The target was a helix-turn-helix transcriptional regulator from Alphaproteobacteria.

Target sequence: MELTQELCKAARGLKQWSVKELAEASGLSVDTLRSFESGRTKRLSVGNQNAAVTAFEAAGIEFIPENGGGAGVRFSERGVDGQ

Starting nanobody, numbered sequentially along the chain: QVQLVESGGGSVQAGGSLRLSCAASGYSLYDYWVGWFRQAPGKEREGVAALLAKLGVTYYADSVKGRFTVSLDNAKNTVYLQMNSLKPEDTALYYCAATDKSIVHQLDPSKYDYWGQGTQVTVSA

In silico complex, binder last:
């Protein structure tokens, strides 16, 4: 599944994370993430994409691949992580 | 300077449980990456679990996912590693470690600055 800028922004929204907080959780630079989310960089490298996705998953976010509908993002477990 | 003290190690039979504690002085662990690492005789030190509590982020090695849980009691400034369904291959000296740096590979021991002295876990068949 490809991490798009829209999915990244949505996942950050679910966590109420700033770009800086995503950078801290993932180990990616703030500039890398800002350039990606603004559209200046069209795609994250495979390594940077994996780091961002892994950070969100480690924070209780699940990415849903296309399966007849569009790709999405949701909380991985209802009410267990304090929501 | 951060000082970390592990406790809770011991001997158990396979299938048993232990909870390790890592108490810190000097700094609040809430803002630090805290990792649990282990080293068995003749093996390299390997990452087991990591936590950044302020962001609610946890990482686990594949070998312990579903069996081990890392958590923080912020009031006691203590990180726990709950180890369930223990196997003989979990036998090792367990260390907690911390860093306030941003890190890319959260289970890489070379990324952590502060280390405890370790607590032994022995799991018999």
């Amino acid at each position: 599944m490809e991490l798009t800028q829209e999915l990244c922004k949505a996942a950050r929204g679910l966590k109420q994370w700033s770009v800086k907080e995503l950078a801290e959780a993932s180990g990616l630079s703030v500039d890398t993430l800002r350039s990606f989310e603004s559209g200046r960089t069209k795609r994250l490298s495979v390594g940077n994409q994996n780091a961002a996705v892994t950070a969100f998953e480690a924070a209780g976010i699940e990415f849903i691949p296309e399966n007849g509908g569009g790709a999405g993002v949701r909380f991985s477990e209802r009410g267990v992580d304090g929501q | 300077q951060v000082q970390l003290v592990e406790s809770g190690g011991g001997s158990v039979q396979a299938g048993g449980s232990l909870r390790l504690s890592c108490a810190a002085s000097g700094y609040s662990l809430y803002d630090y990456w805290v990792g649990w690492f282990r080293q068995a005789p003749g093996k390299e030190r390997e990452g087991v679990a990591a936590l950044l509590a302020k962001l609610g982020v946890t990482y686990y090695a594949d070998s312990v996912k579903g069996r081990f849980t890392v958590s923080l009691d912020n009031a006691k400034n203590t990180v726990y590693l709950q180890m369930n369904s223990l196997k003989p291959e979990d036998t090792a000296l367990y260390y907690c470690a911390a860093t306030d740096k941003s890190i890319v590979h959260q289970l890489d021991p070379s990324k952590y600055d502060y280390w405890g002295q370790g607590t032994q876990v022995t799991v018999s068949a």

All structures were computer models, and all effects on binding were predicted from them rather than measured.

Round 1 made two replacements in the starting nanobody, L52F in CDR2 and S102A in CDR3. L52 had rested against target E24, which S102 only grazed. Predicted binding was reduced, and the variant could not be placed reliably on the target. The phenyl ring may have crowded E24, but the effects of the two replacements could not be separated. The starting design remained the template, the best design so far and the basis for the next round.

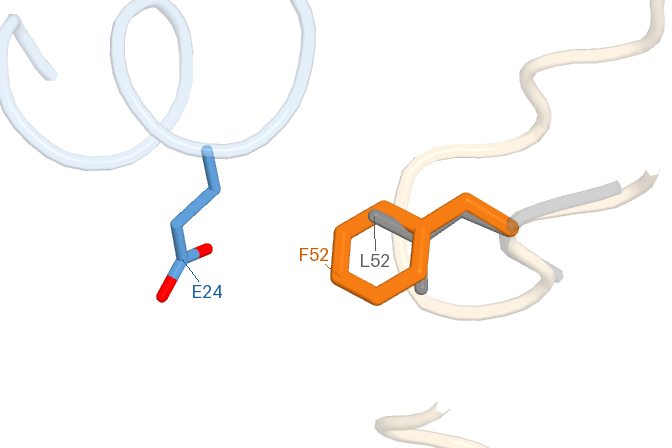
L52F beside target E24, with the old side chain in gray, the new one in orange and the target in blue. Here and below, any dashes link polar atoms that lie close in one sampled model; some don't hold up in repeat predictions, and the text doesn't count them.

Round 2 combined L52W and K54F in CDR2. Both original residues met target E24, L52 through packing and K54 through a salt bridge. Computed binding went down sharply, and the pair was dropped. No dependable binding geometry emerged. Phenylalanine cannot pair with a carboxylate as lysine does, and tryptophan needs much more room than leucine, so lost charge pairing, crowding or both could have been responsible.

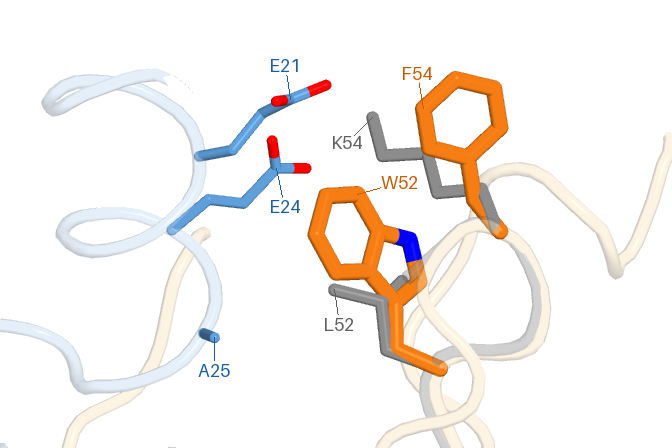
L52W and K54F, with the variant laid onto the earlier design's pose, near target E21, E24 and A25.

Round 3 tried W33Y in CDR1 with V57I in CDR2. W33 had lain against target A25, and V57 against target W17 and A58. The pair was predicted to destabilize the complex greatly and was not kept. The model was too uncertain to assign new contacts. A smaller ring at 33 and a longer branch at 57 may each have disturbed the close fit over the target's small alanine side chains.

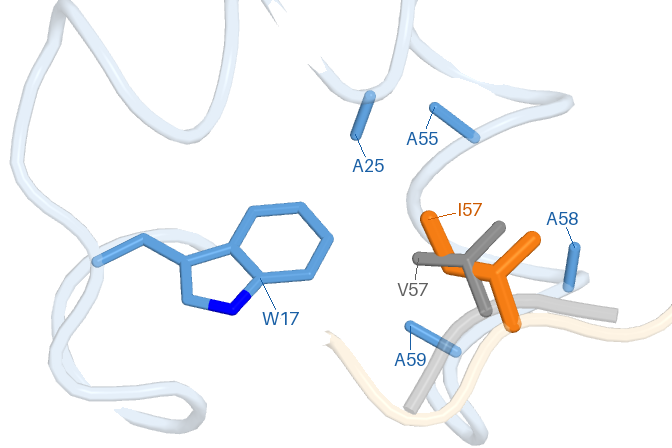
V57I among target W17, A25, A55, A58 and A59.

Round 4 tested L55Y alone. This CDR2 leucine had nestled against W17 in a target loop and E21, E24 and A25 on a target helix. The predicted effect was strongly negative, so leucine stayed. The variant had no well-defined position on the target. A rigid ring with a polar hydroxyl probably fitted poorly where the smaller aliphatic side chain had been.

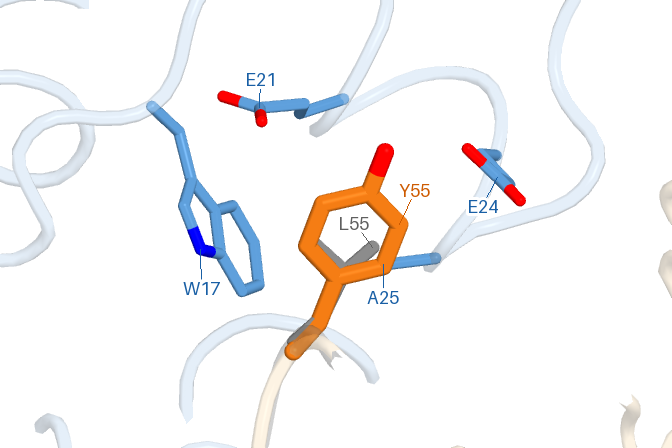
L55Y, with the variant superimposed on the earlier design's pose, near target W17, E21, E24 and A25.

Round 5 paired L55M with G56Y. L55 had packed against target W17, E21, E24 and A25, while G56 only brushed target A58 and A59. Predicted binding was greatly reduced, and neither replacement was retained. With no trustworthy model of the complex, the cause stayed open. Methionine is hydrophobic but lacks leucine's branched shape, and tyrosine in place of glycine both adds bulk and restricts the backbone.

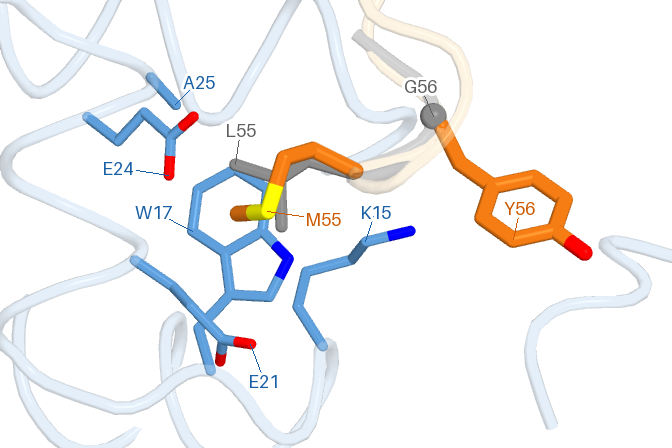
L55M and G56Y with target K15, W17, E21, E24 and A25.

Round 6 took V57I by itself, at the valine that touched target W17 and A58. The replacement was expected to reduce affinity and was set aside. New contacts could not be read with confidence, but the result suggested little room for even an extra methylene group. The loss was smaller than in round 3, implying that W33Y had added a penalty there.

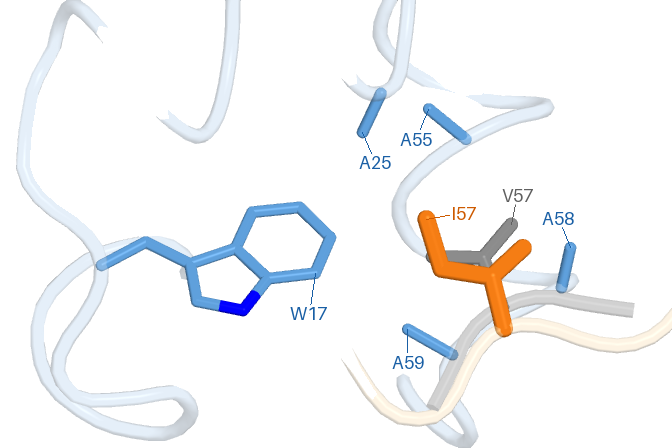
V57I alongside target W17, A25, A55, A58 and A59.

Round 7 introduced S102N in CDR3, where serine had made glancing contact with target E24. Predicted binding was essentially unchanged, and the template kept serine. Asparagine came near target A23, E24 and G27 but engaged them only faintly. This position seemed to lie at the rim of the interface, where either small polar side chain could be accommodated.

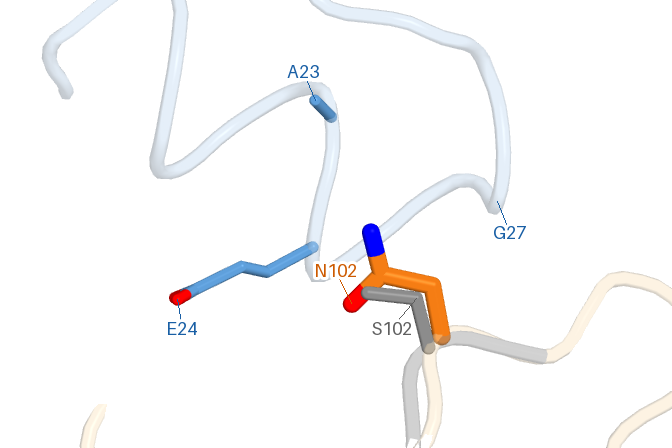
S102N near target A23, E24 and G27.

Round 8 reversed a charge in CDR3 with K111E. The lysine had made no consistent contact with the target. Computed binding went up, and the variant became the template.

The glutamate had no steady partner on the target either, but contacts shifted elsewhere. Binder W33 gained a hydrogen bond to the backbone of target E24, binder S102 settled against that same residue, and binder I103 gained packing with target A23. Binder V104 lost its contact with target G27. The benefit therefore appeared indirect, perhaps arising from a change in how CDR3 was held or in the nanobody's overall charge.

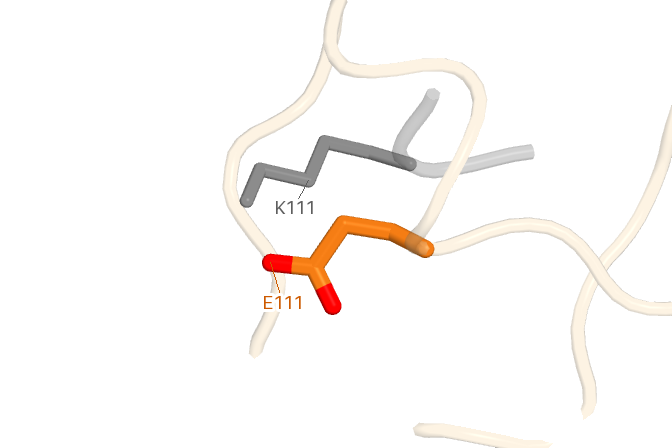
K111E, with no target residue close enough to be drawn.

Round 9 made L55V in the new template, where the leucine lay against target W17 and E21. The replacement was predicted to destabilize the complex severely and was discarded. Valine still touched both residues and added a hydrogen bond from its backbone to target W17, while binder V57 gained packing with target A25 and A59. These contacts did not explain the loss. Taken with L55Y, the result suggested that the site depended on leucine's particular shape, since both a larger and a smaller side chain had fared badly.

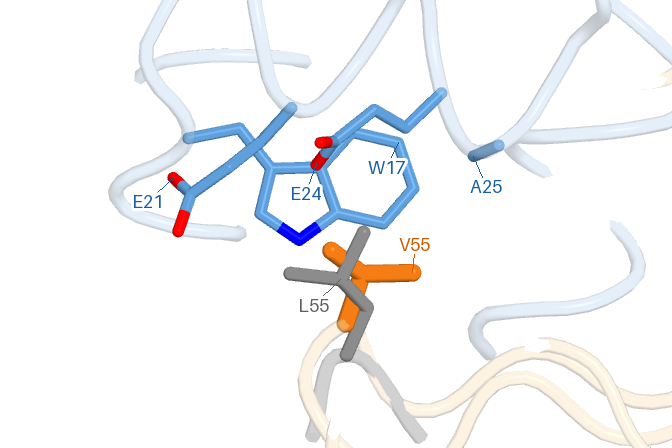
L55V with target W17, E21, E24 and A25.

Round 10 examined Y59R in CDR2. The tyrosine had hydrogen-bonded to the backbone of target A25 and leaned on the helical target residues T54 and A58. The predicted effect was negative, so tyrosine was retained. Arginine preserved the hydrogen bond and the contact with T54 but lost the packing against A58. A flexible, charged chain could apparently stand in as a hydrogen-bond donor without covering the helix surface as the flat ring had.

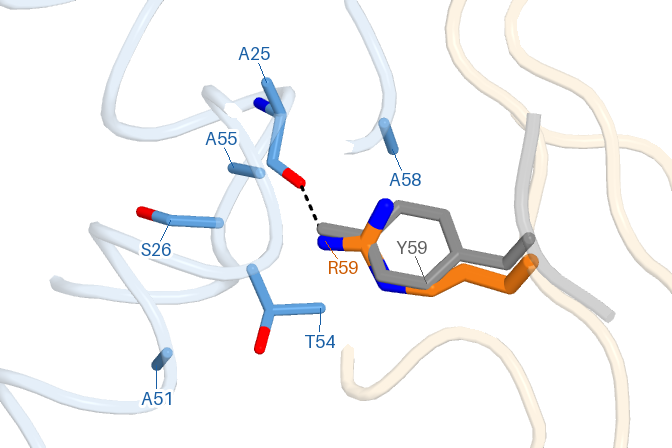
Y59R among target A25, S26, A51, T54, A55 and A58.

Round 11 placed I103P in CDR3, replacing an isoleucine that contacted target A23, E24 and G27. Predicted binding was improved, and I103P joined K111E in the template. Proline only skimmed target G27, and binder S102 lost its packing with target E24, so direct contacts did not account for the gain. Because proline restricts the backbone, it may have favored a loop shape that suited the rest of the interface.

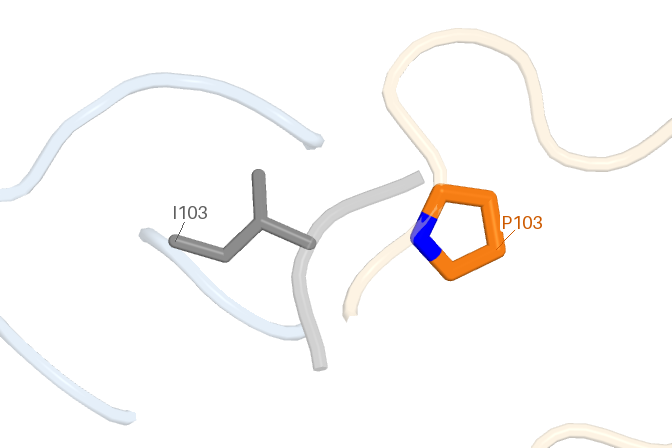
I103P, with the old binder laid onto the new pose and no target residue near enough to be drawn.

Round 12 tested T58N in CDR2. Binder T58 had formed a backbone-to-backbone hydrogen bond with target A58. The predicted effect was about neutral, and the template stayed as it was. Asparagine kept the same bond. Since this interaction used only main-chain atoms, exchanging one polar side chain for another probably mattered little.

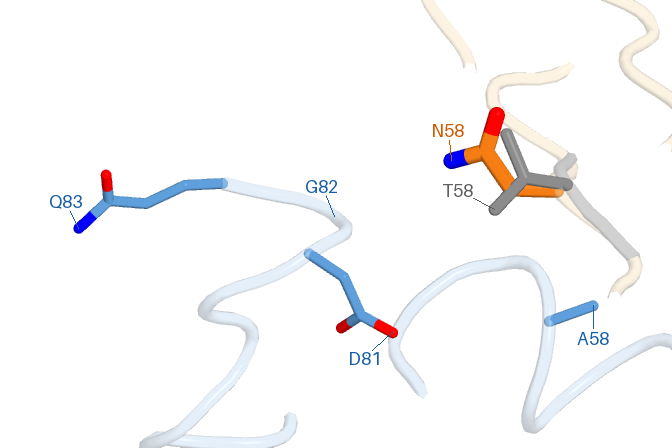
T58N near target A58, D81, G82 and Q83.

Round 13 made G56S, at the CDR2 glycine that lightly touched target A58 and A59. Computed binding stayed about level, and the replacement was not carried forward. Serine kept those faint contacts and also grazed target K15. Glycine thus appeared dispensable here, although the added hydroxyl found no firm partner on the target.

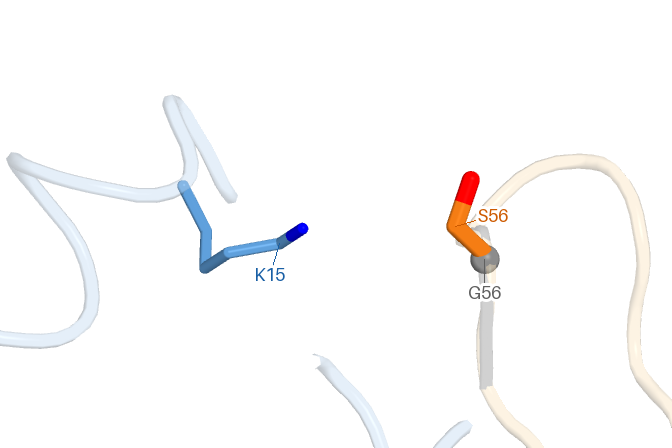
G56S beside target K15.

Round 14 combined L55I and T58G. In this template L55 rested on target W17, E21 and A25, and T58 made its main-chain bond with target A58. The pair was expected to reduce affinity greatly and was rejected. No reliable bound arrangement was found. Isoleucine, like valine, branches next to the backbone and may have shared its poor fit at 55. Glycine could also have loosened the backbone at 58, so neither could be blamed alone.

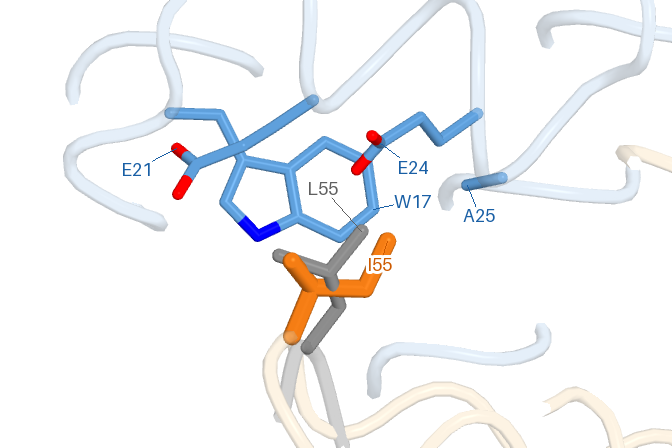
L55I with target W17, E21, E24 and A25.

Round 15 brought together T58I in CDR2 and D113K in CDR3. T58 had been hydrogen-bonded through its backbone to target A58, whereas D113 had no persistent target contact. The pair was predicted to stabilize the complex, and both replacements entered the template.

I58 maintained the backbone bond, K113 made no steady contact, and binder Y59 gained packing against target A55. Isoleucine shares threonine's branching and favors an extended backbone, which may have helped seat the neighboring tyrosine. The charge reversal could also have acted from a distance. Neither replacement was tested alone, so the gain belonged to the pair.

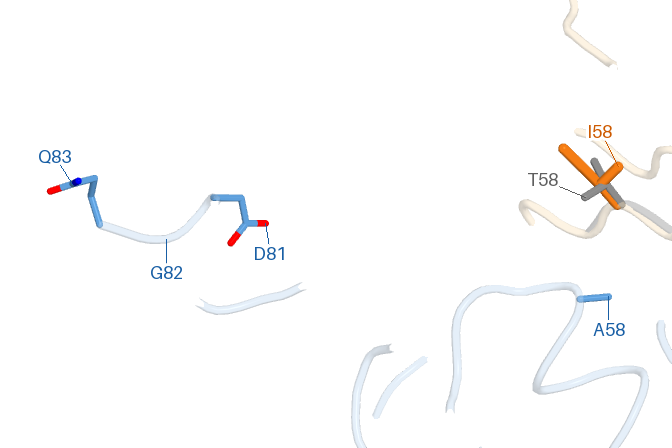
T58I near target A58, D81, G82 and Q83.

Round 16 tried L55F with G56H. L55 had sat against target W17 and E21, with G56 just reaching target A58 and A59. Computed binding went down steeply, and the template was left intact. The variant's placement was too uncertain to describe. Phenylalanine may have met the same difficulty as tyrosine at 55, although the histidine ring at 56 could also have interfered.

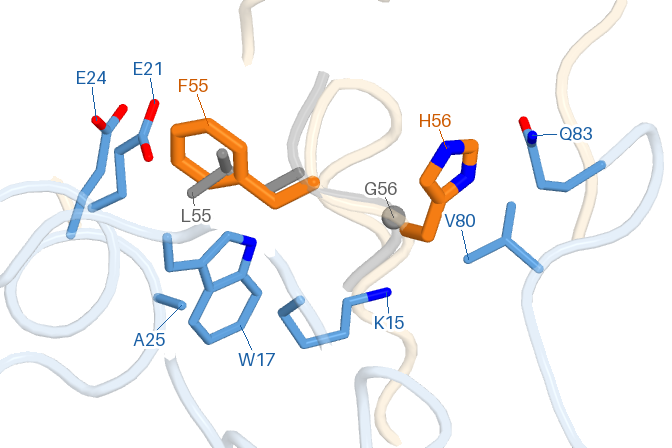
L55F and G56H with target K15, W17, E21, E24, A25, V80 and Q83.

The best design overall came from round 15 and carried T58I, I103P, K111E and D113K. Its predicted binding was greatly improved over the starting nanobody, and its interface was modelled with confidence.

Final sequence: QVQLVESGGGSVQAGGSLRLSCAASGYSLYDYWVGWFRQAPGKEREGVAALLAKLGVIYYADSVKGRFTVSLDNAKNTVYLQMNSLKPEDTALYYCAATDKSPVHQLDPSEYKYWGQGTQVTVSA

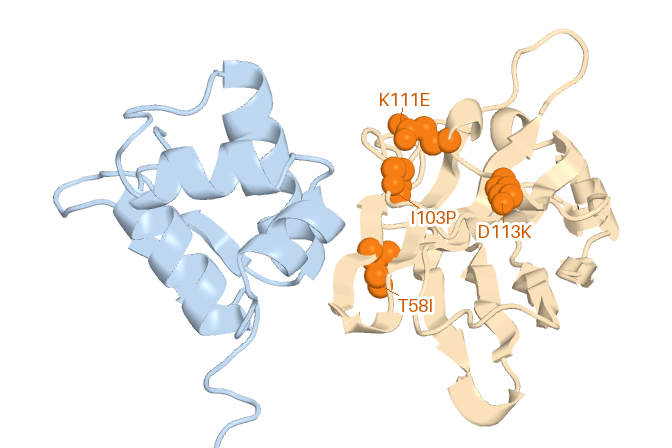
The whole final complex, with the target in pale blue, the binder in pale orange and the side chains that differ from the start as orange spheres.

For this target, the predictions favored a close fit over alanine-rich helical surfaces and the adjoining W17, supplied mostly by CDR2. Binder L55 covered target W17 and E21, and binder V57 covered target W17 and A58. Binder Y59 offered both a hydrogen bond to the backbone of target A25 and packing against target T54, A55 and A58. Leucine, valine and tyrosine, respectively, were preferred over every alternative tried at these positions.

Around them, binder K54 supplied a positive charge for target E24, binder W33 laid a broad ring against target A25, and binder Q106 hydrogen-bonded to the backbone of target A25 and S26. The case for keeping these was less direct, since K54 and W33 were changed only in pairs and Q106 was never varied. Binder position 58 bonded to target A58 through its backbone, whether it held threonine, asparagine or isoleucine.

The predictions disfavored reshaping L55, enlarging V57 and exchanging Y59 for arginine, and every pair that put an aromatic ring at binder position 52 or 56 also lost ground. They favored preserving the central side chains while adjusting their surroundings, with proline at 103, glutamate at 111, and isoleucine at 58 together with lysine at 113.